Substitutions in a minibinder against LptE

The target is the LPS-assembly lipoprotein LptE from Comamonadaceae: MTTGARPSGRPSDTTRRLSRRSLLTGTALLPVTALLGGCGFRMRGAVQFPFRSIAVTGVPAVAAELRRALRGQGELKVLANTDPVSEAEAVCELSDEARNSAILSTNSTGQARDLSITLQVSYRLRTKDGRELIPKTAILLSRDISYNENTVLAKEAEQNFLYRDMMQDMAQQLVRRLAAAKPPAAS

The starting minibinder has 87 residues: DSERDEELMSLVKKVINKILKRQGLPSVVEDVELVIKNGEVKQIILKMYQFEVGFYQNFIFPADIVVRIIKHNAPQYVDELKRLLGL

Folding the sequences together gives this model.
């Protein structure tokens, strides 16, 4: 009876009848596993990296957030910014930081409604020997703020808070992307 | 007209910086760039330094939005601004 749960087992009729009668037979187990959300969503203790140590370079503010986020995983050695990069199995290189504000929307009379603020950072992951594990890739994040011609230049504190929020978001996304990297292996 | 464009960039930089100082904001426009299409200024880019927090930020605005900002905050410059924009 998928009726109450709706998520929609359309189960299309199914072989399904077989499966529904035996909740321990296949289909029932799968929905339970899916409802538990998969291990990838459990960051602490569940996130595994294909390397044992990492250095982060470039873009100081984002690098600091990323190192903090990586250290929260508990299983990875994260080098300090003062440590030799050569001591890490993998190196995450951050570059091309850009912070932009642009008009997001206008009405038919040209009146602006929202301002988009964006943070873009590129990253690349390599072994200490220079082999590429993740090619240079950009991440672009955005947040909206309300627009007012009298105050748009004065919204500095709100924008700074949102940039900090985006840097933390960026770091969490980077953790997931670095954990999904291919293992360091000889090609 | 490169001379008109330079005069426009100089005016915008001066006026926005006057607005920032008058409002006591910890920002400065260090440079202004124009995006020109078919001889028309479409966008004005304010390259700003936020010196209290120590980072650079670009404000990429349609030219008419910059006119509105200046109209609201320093209206005495609007006629000259419109002239340089060809409005």
């Amino acid at each position: 009876m998928t009726t109450g749960a709706r998520p929609s087992g359309r189960p299309s009729d199914t072989t399904r009848r077989l499966s529904r009668r035996s909740l321990l037979t296949g289909t029932a187990l799968l929905p339970v596993t899916a409802l538990l959300g998969g291990c990838g969503f459990r960051m602490r203790g569940a996130v595994q990296f294909p390397f044992r140590s990492i250095a982060v370079t470039g873009v100081p503010a984002v690098a600091a957030e990323l190192r903090r986020a990586l250290r929260g995983q508990g299983e990875l050695k994260v080098l300090a910014n003062t440590d030799p990069v050569s001591e890490a199995e993998a190196v995450c290189e951050l570059s091309d930081e850009a912070r932009n504000s642009a008009i997001l929307s206008t009405n038919s009379t040209g009146q602006a409604r929202d301002l988009s603020i964006t943070l873009q950072v590129s990253y690349r992951l390599r072994t200490k020997d220079g082999r590429e594990l993740i090619p240079k890739t950009a991440i672009l994040l955005s947040r909206d703020i309300s627009y007012n011609e009298n105050t748009v230049l004065a919204k500095e504190a709100e924008q700074n808070f949102l940039y900090r929020d985006m840097m933390q978001d960026m770091a969490q996304q980077l953790v997931r992307r670095l954990a999904a990297a291919k293992p360091p292996a000889a090609s | 007209d490169s001379e008109r464009d330079e005069e426009l960039m100089s005016l915008v930089k001066k006026v926005i910086n006057k607005i920032l100082k008058r409002q006591g904001l910890p920002s400065v426009v260090e440079d202004v760039e124009l995006v020109i299409k078919n001889g028309e200024v479409k966008q004005i880019i304010l390259k700003m330094y936020q010196f209290e927090v120590g980072f650079y930020q670009n404000f990429i605005f349609p030219a008419d939005i910059v006119v509105r900002i200046i109209k609201h905050n320093a209206p005495q410059y609007v006629d000259e601004l419109k002239r340089l924009l060809g409005l």

All the structures and binding effects here come from computation rather than measurement.

1. We begin with I69A, in the binder's second helix. My expectation from the modelling is that it weakens binding greatly. In the starting design, I69 rests against E149 and V152 in a loop of the target. With alanine, the binder can no longer be placed reliably, so we have no new contacts to inspect. I infer that a methyl group is too short to cover the valine and the carbon stem of the glutamate as isoleucine does. The starting design remains our baseline, the best design so far, on which each mutant is built.

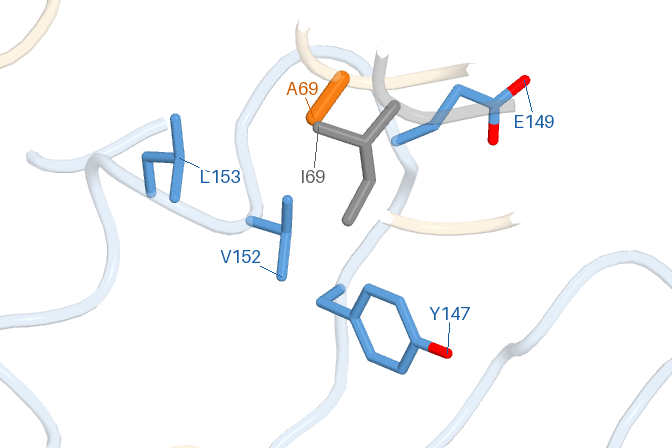
I69A is shown with the old side chain in gray, the new one in orange, and target residues Y147, E149, V152 and L153 in blue. Each close-up shows one of several predicted models, with close polar atoms joined by dashes; the discussion ignores those that don't recur across predictions.

2. N58D/I65K leaves us with a far weaker predicted binder. N58, on the binder's third strand, pairs its backbone with target R99 and S101 and also hydrogen bonds to target N100. I65, on the second helix, lies against target Y147. The mutant puts a charge at both sites and yields no trustworthy model of the complex. Partly burying either charge could be costly, but I cannot separate the two. We keep neither.

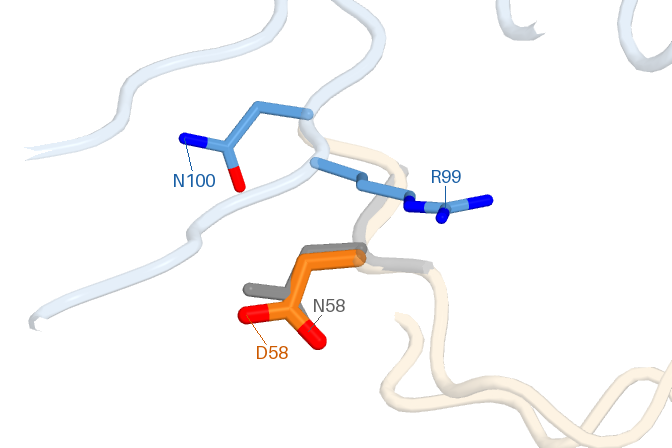
N58D is shown near target R99 and N100, with the mutant laid onto the earlier design's pose.

3. Carrying F55Y, the modelled complex appears more stable than the baseline. F55, on the third strand, leans on target R99. Tyrosine keeps that contact, adds packing against target Y163, and hydrogen bonds to target N160. Binder I65 loses its contact with target Y147, but the trade seems worthwhile, probably because the ring stays useful while the added hydroxyl finds a polar partner on the target's helix. F55Y joins the baseline.

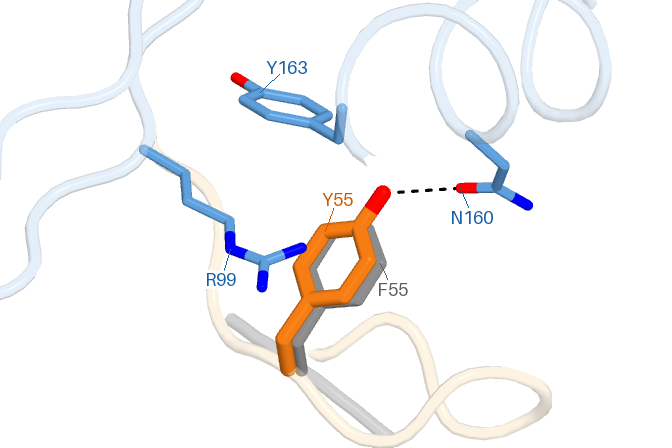
F55Y is shown with target R99, N160 and Y163.

4. For Q50D/Y56Q, the predicted change in binding is a decrease. Q50, on the binder's second strand, only grazes target E156, and aspartate there brings one negative charge close to another. Position 56, on the third strand, hardly reaches target R99 with either side chain. Binder V53 also comes off target N160, and binder I60 loses a backbone hydrogen bond to target I103. Repulsion is a plausible cause, although Q50D is never tested alone. The baseline stands.

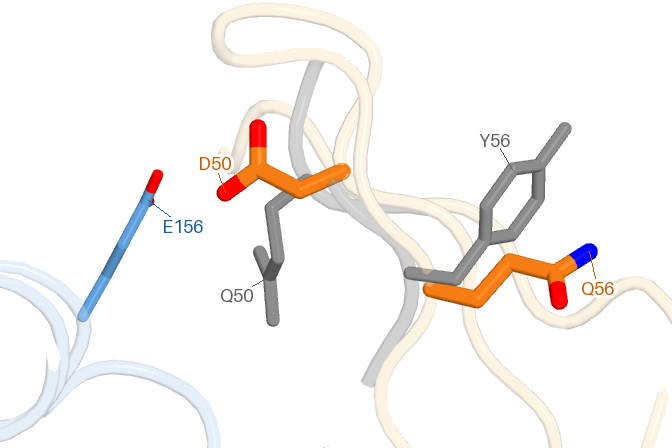
Q50D/Y56Q is shown with target E156.

5. The expected effect of Q57Y is that binding gets stronger. Q57, on the third strand, sits against target R99 and Y163 and hydrogen bonds to S101 and Q159. Tyrosine instead lies against R99 and Q159 and hydrogen bonds to target E156. Elsewhere, binder S27 gains a hydrogen bond to E156, binder E52 no longer sits close to that like charge, and binder F59 trades target Q159 for L153, though V53 loses its contact with target N160. A broad ring may suit the long arginine and glutamine side chains around it. We carry Q57Y forward.

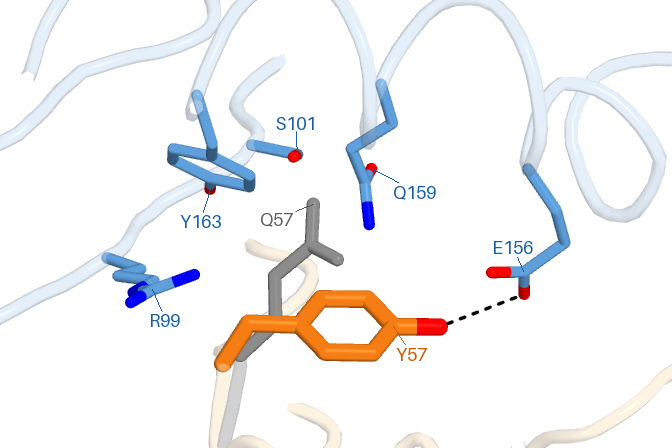
Q57Y is shown among target R99, S101, E156, Q159 and Y163.

6. My prediction for S27H/R68S is that it weakens binding sharply. On the binder's first strand, position 27 exchanges its hydrogen bond to target E156 for simple packing. On the second helix, R68 has a salt bridge to target E149; serine still touches and hydrogen bonds to that glutamate, but offers no opposite charge. Binder Y57 also loses its bond to E156, and I65 its contact with E149. Both acidic sites seem less well served, and either substitution could be responsible. Both are dropped.

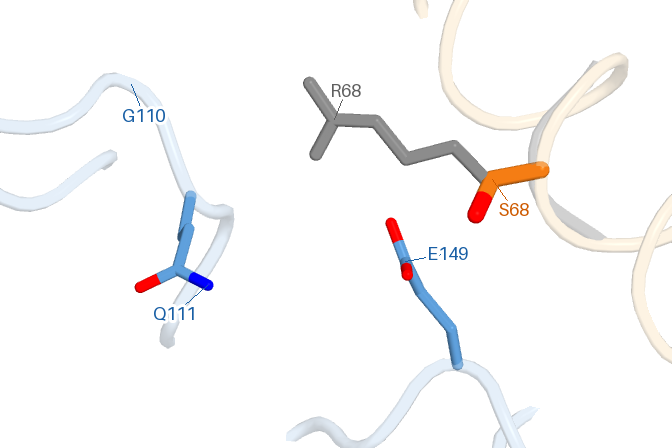
R68S is shown with target G110, Q111 and E149.

7. Y55L leaves the design a weaker binder in the calculation. Y55 touches target R99, N160 and Y163, with a hydrogen bond to N160. Leucine still reaches R99 and Y163 but gives up N160 altogether, and contacts shift elsewhere, with both gains and losses. Tyrosine now outranks both phenylalanine and leucine, which suggests that this site rewards a polar tip on top of hydrophobic packing. The baseline keeps Y55.

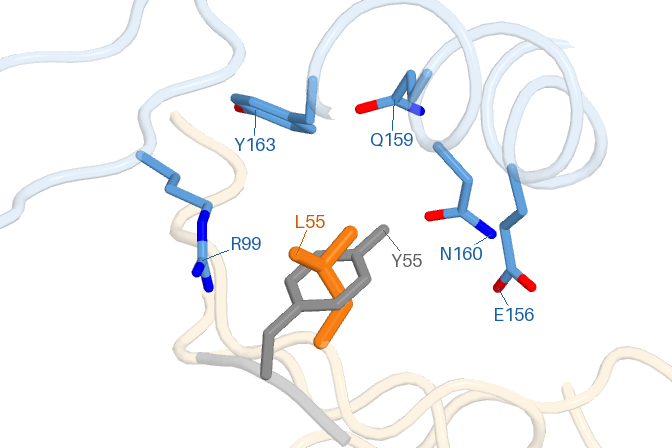
Y55L is shown with target R99, E156, Q159, N160 and Y163.

8. With P26K/I65V, the complex is computed to be more stable than the baseline. P26, in a binder loop, rests on target E156, whereas K26 hydrogen bonds to it through the backbone. Proline has no backbone NH to donate, so removing it may matter more than adding a charge. At position 65, the smaller valine touches target E149 as isoleucine does. Binder Q50 gains a hydrogen bond to E156 while Y57 loses one; Y55 gains one to target Q159, and F59 reaches target L115. I cannot divide the credit, and both substitutions enter the baseline.

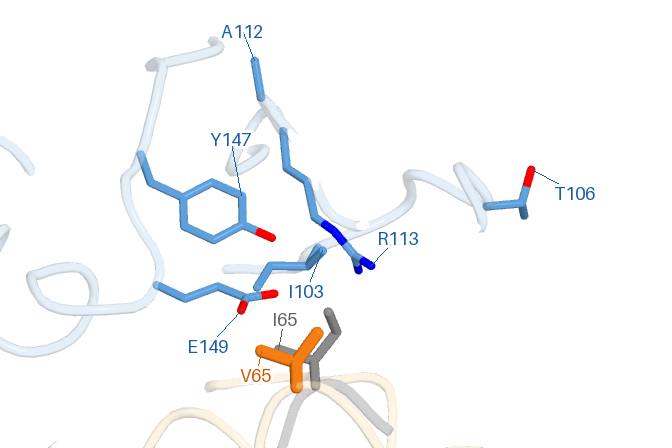
I65V is shown with nearby target residues, including I103, Y147 and E149.

9. The likely effect of F61L, as modelled, is tighter binding. F61, on the third strand, touches target I103 and V152, and leucine keeps only I103. However, I19 and L20 on the binder's first helix now meet V152, and K26 settles against target E156. A few contacts go, including the hydrogen bond from binder Q50 to E156. My reading is that a smaller side chain makes room for the first helix to close on the target's loop. This mutant becomes the baseline.

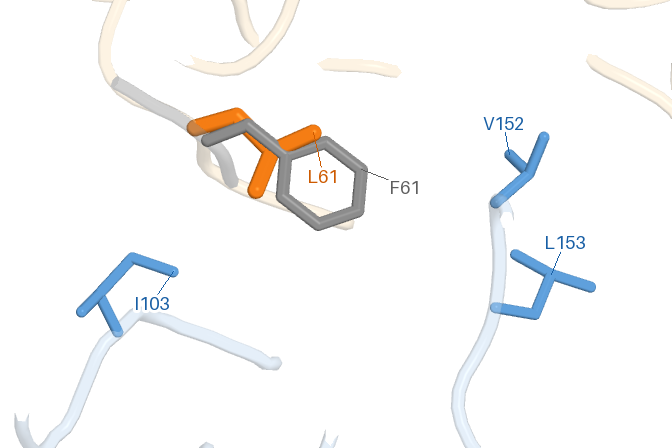
F61L is shown with target I103, V152 and L153.

10. For L61Y, computed binding goes down. Leucine's packing against target I103 gives way to a hydrogen bond from tyrosine to the backbone of target V152, and binder F59 comes off target Y147. Even new hydrogen bonds from binder S27 and Q50 to target E156 do not make up the difference. Since leucine beats both aromatic residues, I infer that this space suits a compact hydrophobic group. We retain L61.

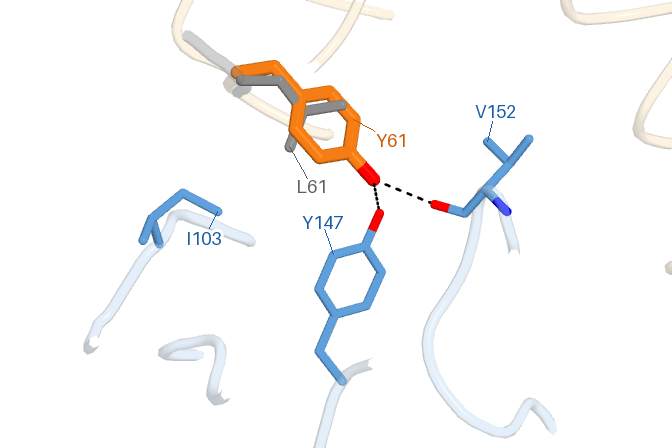
L61Y is shown with target I103, Y147 and V152.

11. I expect F59P to weaken binding severely. F59 lies in the middle of the third strand and touches target S101, L115, Y147 and L153. With proline, no dependable bound arrangement emerges. Proline removes the large ring and also constrains the backbone between binder N58 and I60, which both pair with the target's strand. Either effect could explain the result, and F59 stays.

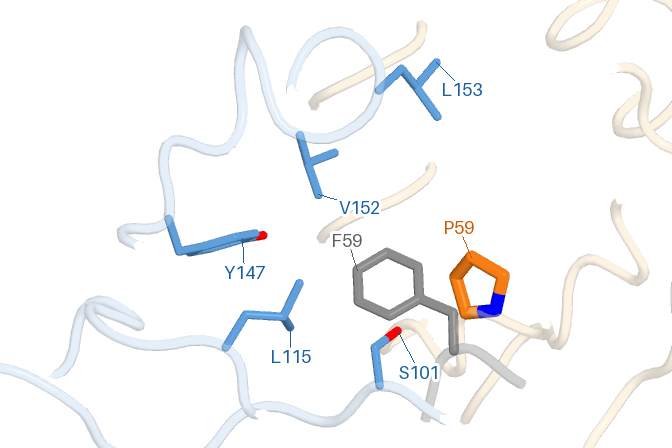
F59P is shown among target S101, L115, Y147, V152 and L153.

12. H72R leaves us with a binder predicted to be about equally good. H72, on the second helix, rests against target N150. Arginine preserves that contact and adds a hydrogen bond to the backbone of target E149. The extra bond brings no clear benefit, perhaps because ordering a long, flexible side chain has its own cost. The baseline keeps histidine.

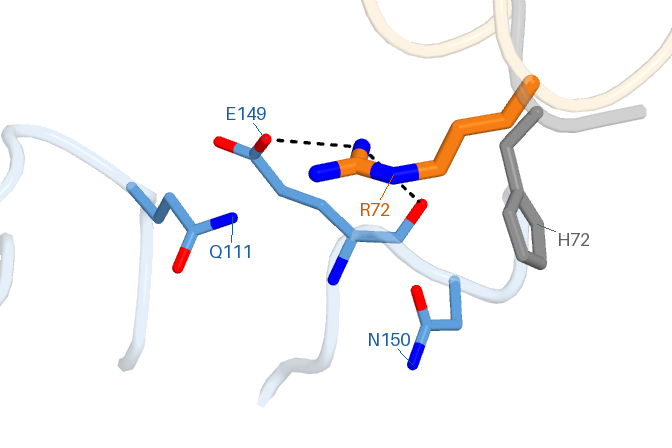
H72R is shown with target Q111, E149 and N150.

13. Carrying M48I/R68K, the modelled complex appears about as stable as the baseline. Position 48, on the second strand, only brushes target L153 before and after. R68 has a hydrogen bond to the backbone of target G110 and a salt bridge to E149, and lysine keeps only the former. Meanwhile, binder S27 and Q50 gain hydrogen bonds to target E156. The salt bridge therefore seems dispensable in this setting, though those gains could mask its loss. Neither substitution is carried forward.

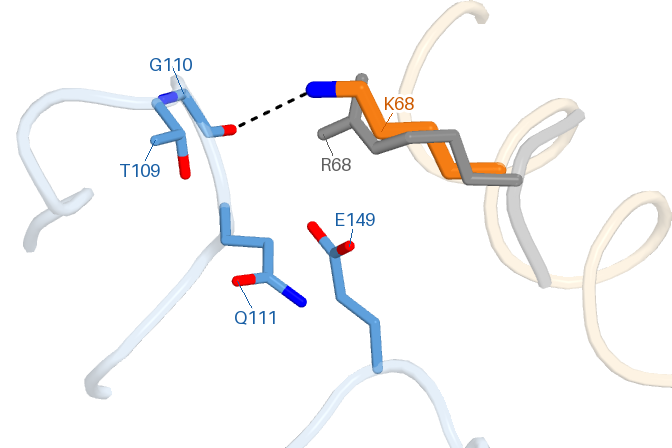
R68K is shown with target T109, G110, Q111 and E149.

14. For I60H, the predicted change in binding is essentially none. I60, on the third strand, lies against target N100 and pairs its backbone with S101. Histidine keeps both interactions, adds a hydrogen bond to N100 and touches target A102, while binder L61 slips off target I103. The backbone pairing may matter more here than the choice between these side chains. We stay with I60.

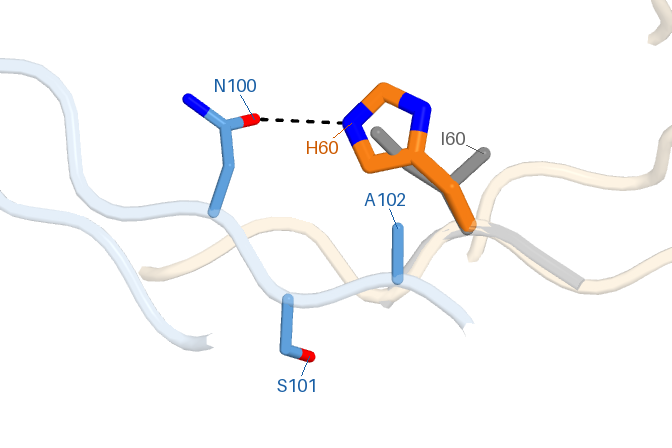
I60H is shown with target N100, S101 and A102.

15. The expected effect of Y57Q is that binding gets much weaker. Tyrosine lies against target R99 and Q159; the restored glutamine touches R99 and Y163 and hydrogen bonds to S101, Q159 and Y163. Despite these bonds and some gains elsewhere, binder I19 and L20 lose target V152, and K26 loses its packing against target E156. As in mutant 5, tyrosine is preferred, possibly because its ring helps seat the whole binder, while glutamine's bonds largely replace ones it could make with water. Y57 remains.

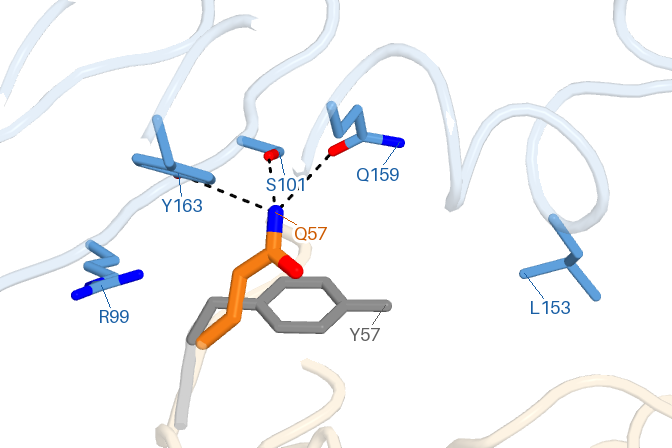
Y57Q is shown with target R99, S101, L153, Q159 and Y163.

16. My prediction is that L25Y leaves binding roughly unchanged. L25, in a binder loop, touches target L153 and E156. Tyrosine keeps both, adds target T151, and hydrogen bonds to the backbones of T151 and L153. Binder S27 gains hydrogen bonds to E156, while K26 loses its packing there. The contacts do not explain why this richer network brings no gain. The baseline keeps L25.

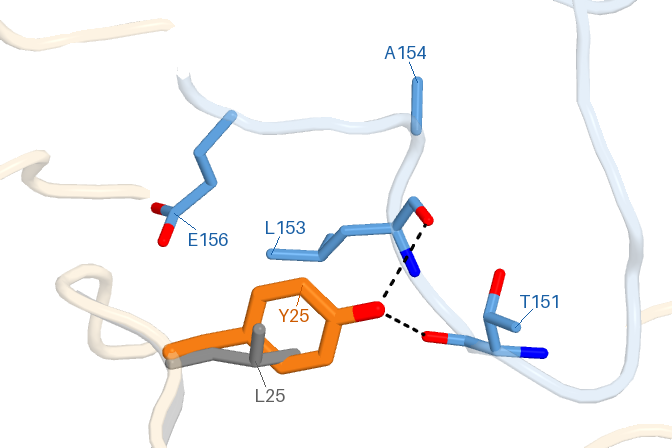
L25Y is shown with target T151, L153, A154 and E156.

The best design overall is mutant 9, which carries P26K/F55Y/Q57Y/F61L/I65V. Its interface is modelled with confidence, and it is predicted to bind far better than the start.

Here is its sequence: DSERDEELMSLVKKVINKILKRQGLKSVVEDVELVIKNGEVKQIILKMYQFEVGYYYNFILPADVVVRIIKHNAPQYVDELKRLLGL

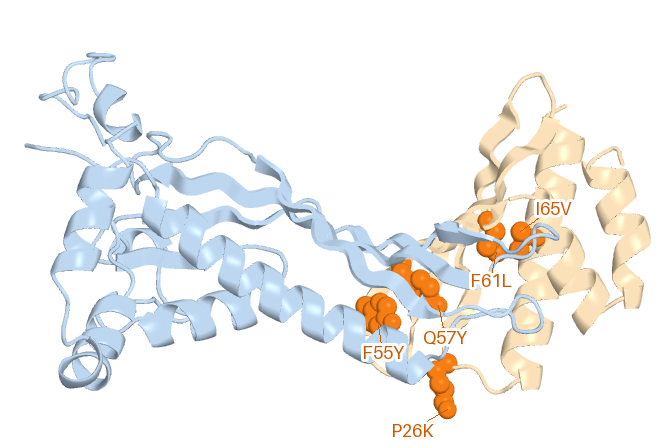
The whole final complex is shown with the target in pale blue, the binder in pale orange, and the side chains that differ from the start as orange spheres.

So what does this target want? The predictions favor a binder strand that pairs with the target's backbone at R99 and S101, through binder N58 and I60. Along that strand, they favor tyrosine at 55 for packing and a hydrogen bond to target N160, and tyrosine at 57 against target R99 and Q159. They also favor keeping the phenylalanine ring at 59, among target L115, Y147 and L153, and a compact leucine at 61 beside target I103.

Around the strand, the preferred design covers target V152 and L153 with hydrophobic side chains at 19, 20 and 25, and offers target E156 a backbone NH at 26. Its second helix has valine at 65, isoleucine at 69 and a long, positive side chain at 68, although the evidence for 26, 65 and 68 comes only from paired substitutions.

The predictions argue against proline at 59, alanine at 69, glutamine at 57, a side chain without the hydroxyl at 55, and aromatic rings at 61. Less certainly, they disfavor an acid near target E156, new charges at 58 and 65, and the S27H/R68S pair. Extra hydrogen bonds at 25, 60 and 72 bring no clear predicted gain, so a substitution is best judged by how the whole interface fits.